The target was the large ribosomal subunit protein uL22 from Elusimicrobiota, possibly a single domain of it. The binder was an antibody Fv. Every structure and outcome here was computed, and none was measured.

Target: MEAKATAKFVRYTPRKVNQVLALIRNKKVEKTLEILSFLPKSTAVLVKKVLKSATANAGKFEDYSGLKVKEAWVGNGPILKRIRAGSKGRSMPIKKRTVHLTIIVTDASTYLRKK

Starting design: VH: QVQLPESGPRLVKPSETLSLTCSVSGESIDDDEYYWTWIRQHPGKGLEWIGNIYYNGFTDYSPSLKTRLTISIDTSKNQFYLRLNSATAADTAVYYCARLLIIWERGTIRGVAMDVWGQGTTVTVSS VL: DIVMTQSPLSLPVTPGEPASISCRSSQSLLDSDGNNDLDWYLQKPGQSPQLLIYLASERASGVPDRFSGSGSGTYFTLKISRVEAEDVGVYYCMQSDDLPLTFGQGTKVEIK

Computed backbone of the complex, before any changes:
Amino acid sequence: MEAKATAKFVRYTPRKVNQVLALIRNKKVEKTLEILSFLPKSTAVLVKKVLKSATANAGKFEDYSGLKVKEAWVGNGPILKRIRAGSKGRSMPIKKRTVHLTIIVTDASTYLRKK
Amino acid sequence: QVQLPESGPRLVKPSETLSLTCSVSGESIDDDEYYWTWIRQHPGKGLEWIGNIYYNGFTDYSPSLKTRLTISIDTSKNQFYLRLNSATAADTAVYYCARLLIIWERGTIRGVAMDVWGQGTTVTVSS
Amino acid sequence: DIVMTQSPLSLPVTPGEPASISCRSSQSLLDSDGNNDLDWYLQKPGQSPQLLIYLASERASGVPDRFSGSGSGTYFTLKISRVEAEDVGVYYCMQSDDLPLTFGQGTKVEIK
């Protein structure tokens, strides 16, 4: 019925990813892949990759008919704390936010067989 | 206004194939929000589900009819079809096509409901 | 198969009075999300069936509020608070919790 994929430690901000995710929620996977292919954004490449992984987990690697994007979200991952040496011998603490991108697809064609 | 007229021969001889067409007007049948359904009603009796088809061709069939039953869809003609082989007098009924709405709420399917029905067509299986 | 049993099978009514129809399923129709996969349909004389209630209690578009559905699990009720002459016909419950989709036998509502 459902399948998901997650990309961990996404190298984009949640805002940049959510701009793309807003275009794909509750749409046919076929249409979503078309939309993502025409977007001139590097985040669209990431979203397309995770979407294809979710469809592969649904067992529909090349035929996407009957699949729909159910959910797509970014979640906050751990904050990575790093120390860098400065040019004057000082430590400079750096915090890097991490994000995880999850996409769930559903296959409505088998819904009535759920029981 | 969505309409689902049924069409096909009204008289079918025993052992021959019962074939019906549902012509969908007012919307595209190439739609991920509906199953397309056949239902029949024997004379003086209640309703009996025959089967469903989804726009991608996925079908569910009544187990009692499955061995004789084919449901197919042609999205380019906006039609779906019923084919029931080896007809007998027990197949005499009014046949309906219906639209089975998939009720979505926040990415989850809550259930289904037959929200639009055709007017029905009477098929008699007799020599 | 889930067997759907309606009661009564025949219901003579007086216009203006309430009416009640019950539907019992051989298995629970409550799914894991808390939804009851039970619909009510009306077939008026000479017409196709029409949807009245879905998900046990939700009125379909255009259905008057004198119709209400209730129940959960294995026992469901359709109520008409004040029967009108146009409410005559055969009422069917249907379950969509498991294949095959199955209907009750029907309850014929008619004016006495």
């Amino acid at each position: 019925m459902e399948a998901k994929a997650t990309a961990k430690f996404v190298r984009y901000t949640p805002r940049k990813v959510n701009q793309v995710l807003a275009l794909i929620r509750n749409k046919k996977v076929e249409k979503t892949l078309e939309i993502l292919s025409f977007l001139p954004k590097s985040t669209a490449v990431l979203v397309k990759k995770v979407l294809k992984s979710a469809t592969a987990n649904a067992g529909k690697f090349e035929d996407y008919s009957g699949l729909k994007v159910k959910e797509a979200w970014v979640g906050n991952g751990p904050i990575l704390k790093r120390i860098r040496a400065g040019s004057k011998g000082r430590s400079m603490p750096i915090k890097k936010r991490t994000v995880h991108l999850t996409i769930i697809v559903t296959d409505a064609s088998t819904y009535l067989r759920k029981k | 206004q969505v309409q689902l007229p049924e069409s096909g021969p009204r008289l079918v001889k025993p052992s021959e194939t019962l074939s019906l067409t549902c012509s969908v007007s007012g919307e595209s049948i190439d739609d991920d929000e509906y199953y397309w359904t056949w239902i029949r009603q024997h004379p003086g009796k209640g309703l009996e589900w025959i089967g469903n088809i989804y726009y991608n061709g996925f079908t569910d069939y009544s187990p009692s009819l499955k061995t004789r039953l084919t449901i197919s869809i042609d999205t380019s003609k906006n039609q779906f079809y019923l084919r029931l082989n080896s007809a007998t007098a027990a197949d005499t009924a009014v046949y309906y096509c219906a639209r089975l709405l998939i009720i979505w709420e926040r990415g989850t399917i809550r259930g289904v409901a037959m929200d639009v029905w055709g007017q029905g067509t009477t098929v008699t299986v007799s020599s | 198969d889930i067997v759907m049993t309606q009661s009564p099978l025949s219901l003579p009514v007086t216009p203006g009075e309430p009416a009640s129809i019950s539907c019992r399923s051989s298995q629970s129709l409550l799914d894991s999300d808390g939804n009851n996969d039970l619909d009510w349909y009306l077939q008026k004389p000479g017409q196709s069936p029409q949807l009245l209630i879905y998900l046990a209690s939700e009125r379909a578009s255009g259905v008057p509020d004198r119709f209400s559905g209730s129940g959960s699990g294995t026992y469901f009720t359709l109520k008409i608070s004040r029967v009108e002459a146009e409410d005559v016909g055969v009422y069917y419950c249907m379950q969509s919790d498991d294949l095959p989709l199955t209907f009750g036998q029907g309850t014929k509502v008619e004016i006495k």

Numbering is sequential along each chain. Binder residues are marked HC (heavy chain) or LC (light chain), and unmarked residues are the target's.

The Fv sat mainly on the target's C-terminal loop, Ala108 to Lys115. HC Tyr35, Tyr54, Phe58, Ile109 and Val112 lined this loop with LC Leu99, while HC Trp104 lay against the strand residues Lys68 and Thr106. Binder aspartates formed salt bridges with Lys28, Lys68, Arg113, Lys114 and Lys115. Each design was compared with the incumbent, the best so far.

## Design 1

Leucine went in place of HC Gly111, which grazed Tyr111, and phenylalanine in place of LC Leu99, which rested on Leu112. The pair was a large loss for predicted binding. No reliable pose emerged; either larger side chain may have crowded the loop.

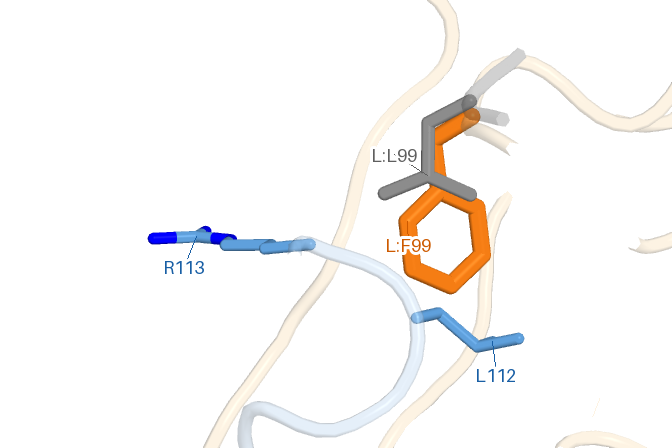
Phenylalanine at LC 99, overlaid on the earlier pose near Leu112 and Arg113, with the old side chain gray, the new orange and target residues blue. The close-ups each come from a single predicted structure, whose polar contacts are dashed; the description keeps to bonds found in a majority of the models.

## Design 2

Aspartate replaced HC Tyr54, which lay against Ala108 and Ser109. Arginine replaced HC Tyr55, which touched Lys28 and hydrogen-bonded to the Gly66 backbone, and leucine replaced LC Asp97, the partner of Lys115. Modelled binding worsened sharply, and the placement became uncertain. Losing a ring and a salt bridge while adding positive charge near Lys28 could all have contributed.

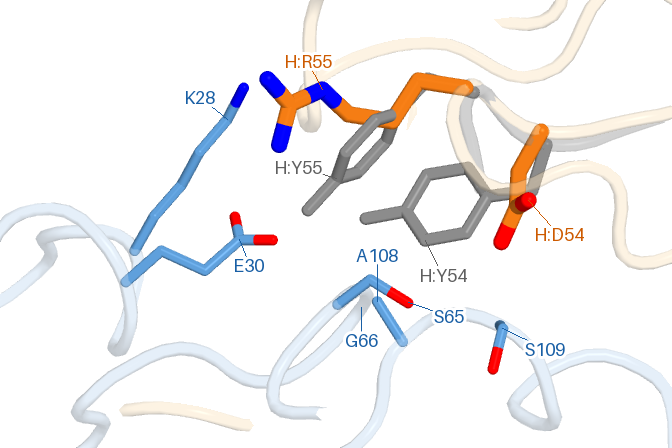
Arginine at HC 55 and aspartate at HC 54, overlaid on the earlier pose near Lys28, Gly66 and Ser109.

## Design 3

Glycine went in place of HC Tyr55, by Lys28 and Gly66, and valine in place of HC Phe58, which covered Ser109, Thr110 and Arg113. Leucine replaced HC Ile102, which brushed Ala108. The complex was predicted to bind more tightly and became the incumbent.

HC Gly55 made no lasting contact, HC Val58 kept only Ser109, and HC Leu102 met Tyr111. HC Tyr35 added backbone hydrogen bonds to Ser109 and Tyr111, and HC Asp32 switched its salt bridge from Lys68 to Lys28. Removing bulk perhaps let the loop seat better.

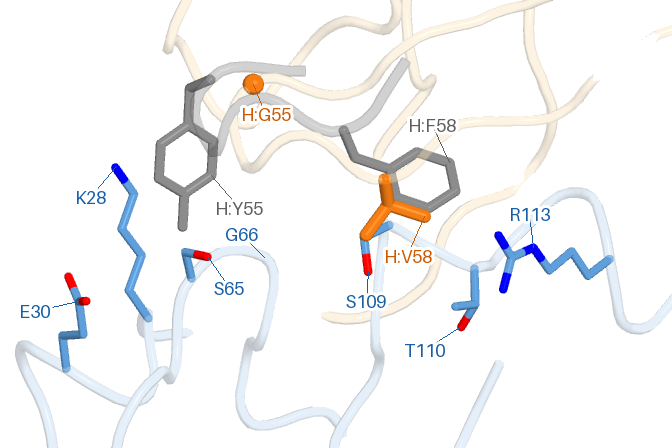
Valine at HC 58 and glycine at HC 55, with Lys28, Gly66, Ser109 and Arg113.

## Design 4

Lysine replaced HC Tyr35, which bonded to the loop backbone and leaned on Leu112. Glycine replaced LC Asp37, which skimmed Tyr111. The modelled interaction lost strength against the incumbent.

The pose shifted. HC Lys35 held only Ser109, and Arg113 traded its salt bridge with HC Asp60 for one with LC Asp31. A flexible, charged chain was probably a poor substitute for a rigid ring presenting a hydroxyl.

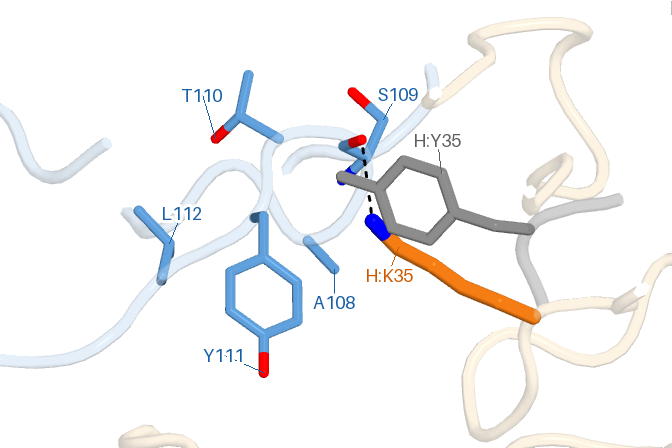
Lysine at HC 35 beside the loop from Ala108 to Leu112.

## Design 5

Methionine went in place of HC Ile109, nestled against Thr106, Ala108 and Tyr111, and alanine in place of LC Asp31, which grazed Tyr111. The swaps left a much weaker predicted binder with no dependable pose. Isoleucine's branched shape may have mattered, though neither swap was tested alone.

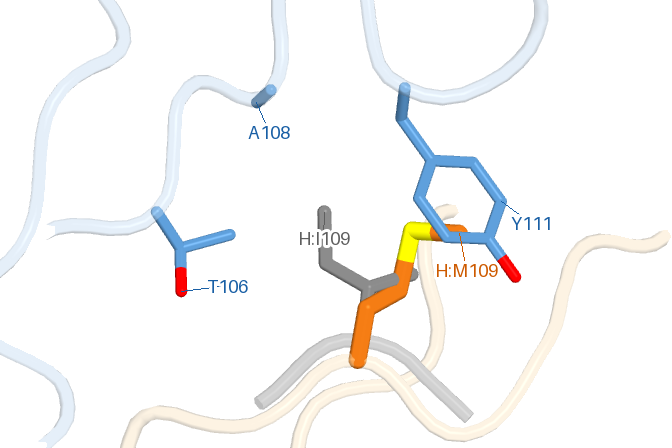
Methionine at HC 109, overlaid on the earlier pose near Thr106, Ala108 and Tyr111.

## Design 6

Phenylalanine replaced HC Tyr54, which lay on Gly66, Ala108 and Ser109, and proline replaced HC Val112, which touched Tyr111 and Leu112. Aspartate replaced HC Asn52 and alanine replaced HC Leu100, both at the fringe of Leu112. Together they were a large loss for computed binding. The complex could not be placed reliably, perhaps because the surroundings of Leu112 had changed so much.

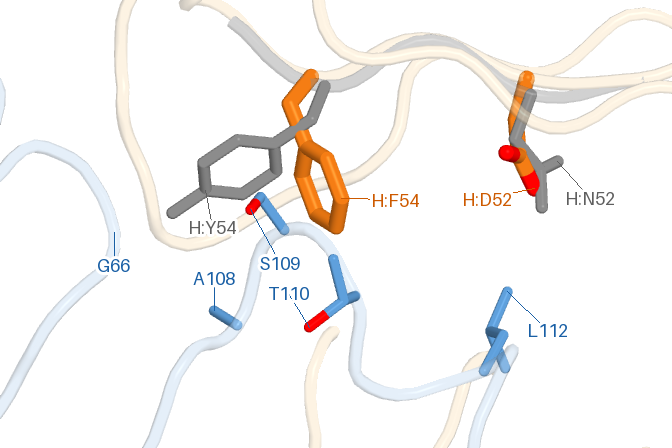
Phenylalanine at HC 54 and aspartate at HC 52, overlaid on the earlier pose near Gly66, Ser109 and Leu112.

## Design 7

Tyrosine went in place of HC Gly107, whose backbone hydrogen-bonded to Asn26 and Thr106, and glutamate in place of LC Asp98, which touched Lys115. Predicted binding worsened.

HC Tyr107 lay against Asn26 and Lys70 without those hydrogen bonds, and LC Glu98 found no stable partner. HC Trp104 lost Ala108 and HC Ile109 lost Thr106, suggesting that the added side chain displaced CDR-H3.

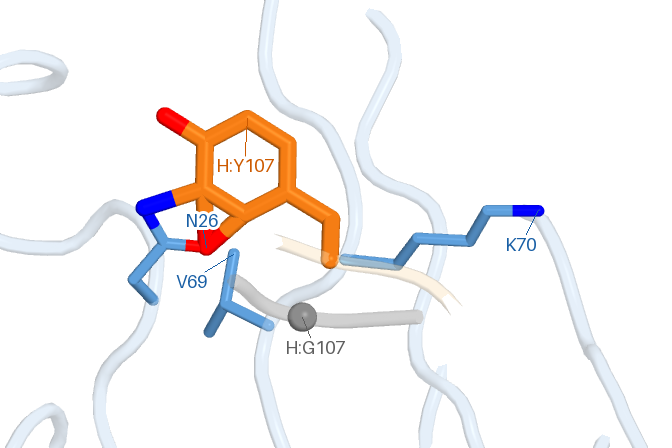
Tyrosine at HC 107 with Asn26, Val69 and Lys70.

## Design 8

Proline replaced HC Val58, on Ser109, and glycine replaced HC Arg106, which brushed Asn26. This complex was expected to bind more tightly and took over as incumbent.

HC Pro58 kept Ser109, and HC Gly106 only skimmed Asn26 and Lys68, so the contacts did not explain the gain. Proline may have stiffened CDR-H2, or dropping arginine may have eased repulsion from the target's lysines.

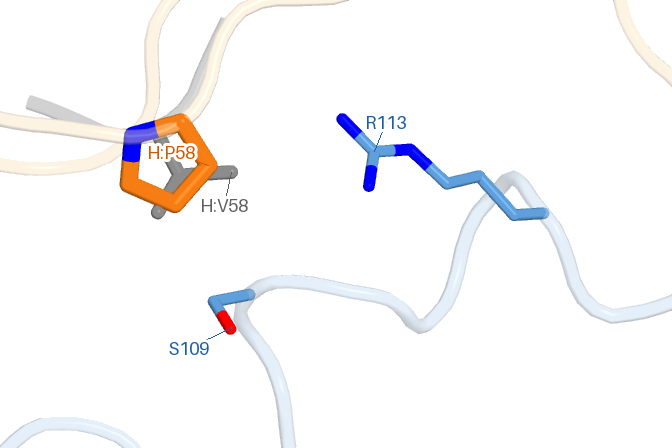
Proline at HC 58 with Ser109 and Arg113.

## Design 9

Serine replaced HC Tyr35 and methionine replaced HC Gly107, both hydrogen-bonding positions. Glycine replaced LC Asp37, by then paired with Lys114, and tyrosine replaced LC Leu99, on Leu112. The predicted interaction lost much of its strength, and no convincing pose remained. Serine was probably too short to reach the loop backbone, but any of the swaps could have contributed.

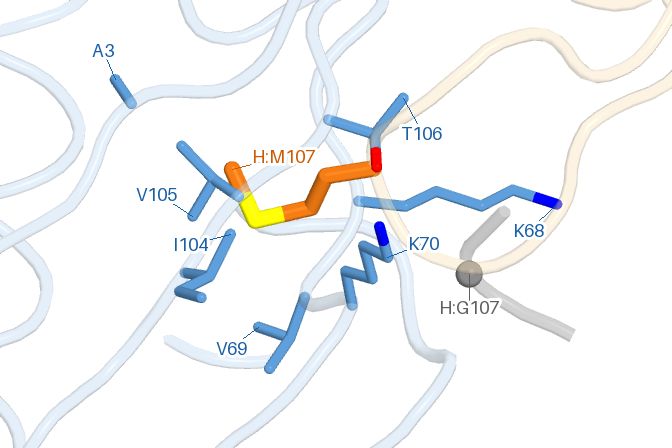
Methionine at HC 107, overlaid on the earlier pose near Lys68, Lys70 and Thr106.

## Design 10

Isoleucine went in place of HC Tyr54, on Gly66, Ala108 and Ser109, and leucine in place of LC Asp98, on Lys115. The swaps left a far weaker binder in the model.

HC Ile54 kept Ala108 and Ser109 but lost Gly66, LC Leu98 hardly reached Lys115, and HC Tyr35 lost its bond to Ser109. Tyrosine may have spanned the site better, and leucine offered lysine no polar partner.

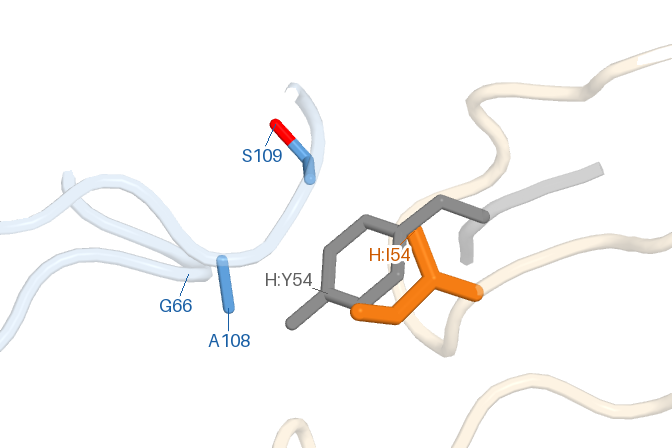
Isoleucine at HC 54 with Gly66, Ala108 and Ser109.

## Design 11

Glutamate replaced HC Tyr54, again between Gly66 and Ser109, and alanine replaced HC Gly111, at the edge of Tyr111. This was a large predicted loss for binding, with no settled pose. An acid may have been ill-suited to that uncharged patch, or HC 111 may have needed glycine's flexibility.

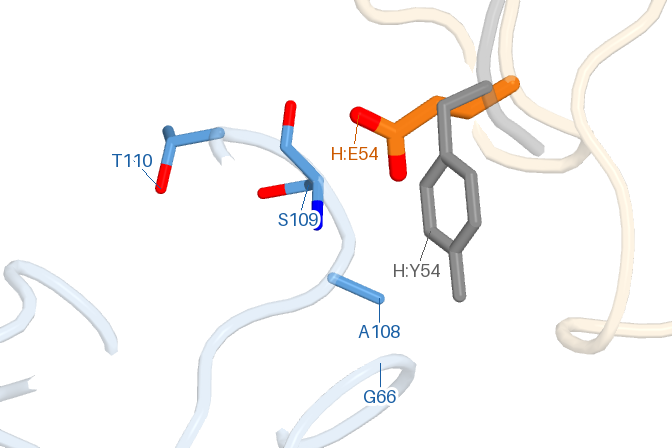
Glutamate at HC 54, overlaid on the earlier pose near Gly66, Ala108 and Ser109.

## Design 12

Tryptophan replaced HC Tyr35, bonded to the loop backbone, and lysine replaced HC Leu102, on Tyr111. Glutamate replaced LC Ser28, which had no regular contact. Computed binding worsened greatly, leaving the pose unresolved. Tryptophan lacks tyrosine's hydroxyl, and lysine put charge into a hydrophobic contact; either might have been responsible.

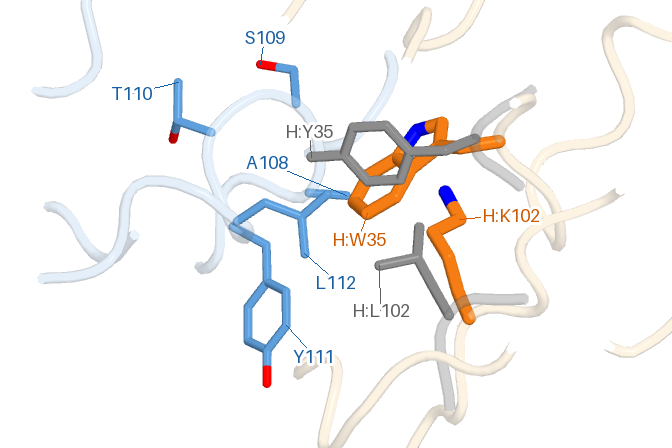
Tryptophan at HC 35 and lysine at HC 102, overlaid on the earlier pose along Ala108 to Leu112.

## Design 13

Glutamine went in place of HC Asp60, the salt-bridge partner of Arg113. Away from any lasting contact, glutamine replaced HC Glu33, aspartate replaced HC Glu105 and methionine replaced LC Leu101. The complex was predicted to bind more tightly and became the incumbent.

HC Gln60 only brushed Ser109 and Leu112, and the other new residues stayed clear. Salt bridges to Arg113 and Lys114 disappeared, while HC Tyr35 gained a hydrogen bond to the Leu112 backbone and LC Asp97 bonded to Lys115 through its own backbone. The target's tail apparently reseated, though no single swap could be credited.

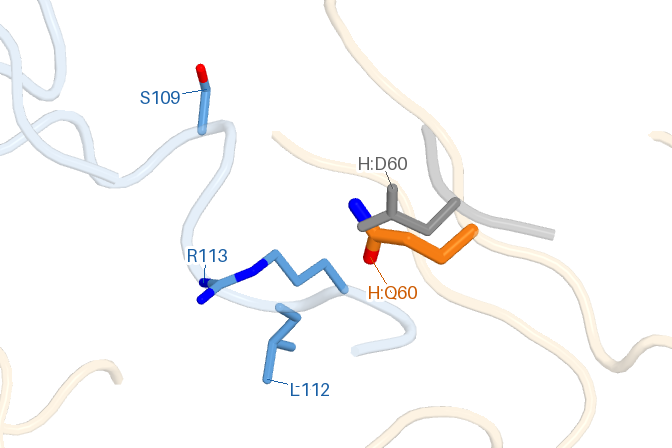
Glutamine at HC 60 with Ser109, Leu112 and Arg113.

## Design 14

Phenylalanine replaced HC Asp32, which paired with Lys28 and bonded to Gly66. Asparagine replaced HC Tyr54, on Gly66, Ala108 and Ser109, and leucine replaced HC Gly107, bonded to Asn26 and Thr106. Phenylalanine also replaced LC Leu99, which now lay along Leu112 to Lys114, backbone-bonded to Arg113. The modelled interaction weakened drastically. No credible pose was found, probably because several anchors changed at once.

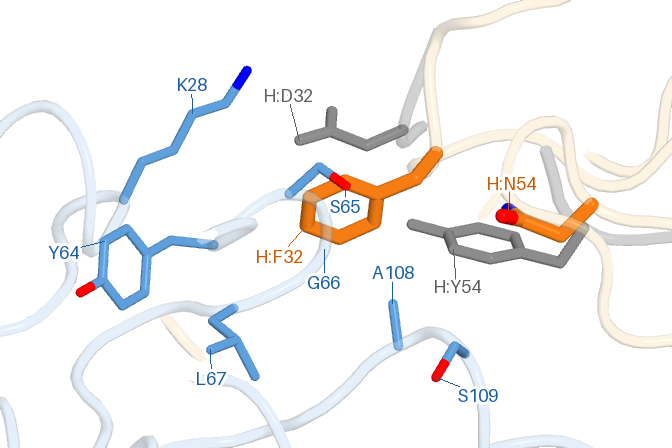
Phenylalanine at HC 32 and asparagine at HC 54, overlaid on the earlier pose near Lys28, Gly66 and Ser109.

## The final design

Design 13 was the best overall, with far better predicted binding than the start and a moderately confident interface. It carried HC Gln33, Gly55, Pro58, Gln60, Leu102, Asp105 and Gly106, plus LC Met101.

Final design: VH: QVQLPESGPRLVKPSETLSLTCSVSGESIDDDQYYWTWIRQHPGKGLEWIGNIYGNGPTQYSPSLKTRLTISIDTSKNQFYLRLNSATAADTAVYYCARLLLIWDGGTIRGVAMDVWGQGTTVTVSS VL: DIVMTQSPLSLPVTPGEPASISCRSSQSLLDSDGNNDLDWYLQKPGQSPQLLIYLASERASGVPDRFSGSGSGTYFTLKISRVEAEDVGVYYCMQSDDLPMTFGQGTKVEIK

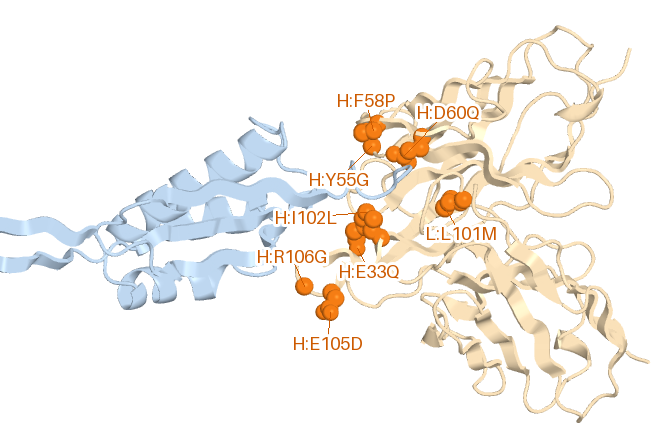
The whole final complex, with the target pale blue, the binder pale orange and side chains differing from the start as orange spheres.

## What the target wants

The predictions favored gripping the C-terminal loop through backbone hydrogen bonds and close packing. That meant tyrosine at HC 35 for the backbone, tyrosine at HC 54 across Gly66, Ala108 and Ser109, and branched aliphatic residues at HC 102, 109 and 112 and LC 99 around Tyr111 and Leu112. HC Trp104 covered Lys68 and Thr106, while glycine at HC 107 offered its backbone to Asn26 and Thr106. Aspartates at HC 32, LC 97 and LC 98 suited Lys28 and Lys115.

Small residues were accommodated at HC 55, 58 and 106, and the salt bridge to Arg113 was dispensable. The predictions disfavored replacing HC Tyr35 or Tyr54, adding side chains at HC 107 or 111, and placing aromatics at LC 99. Since every swap had company, these preferences remain inferences from combined changes.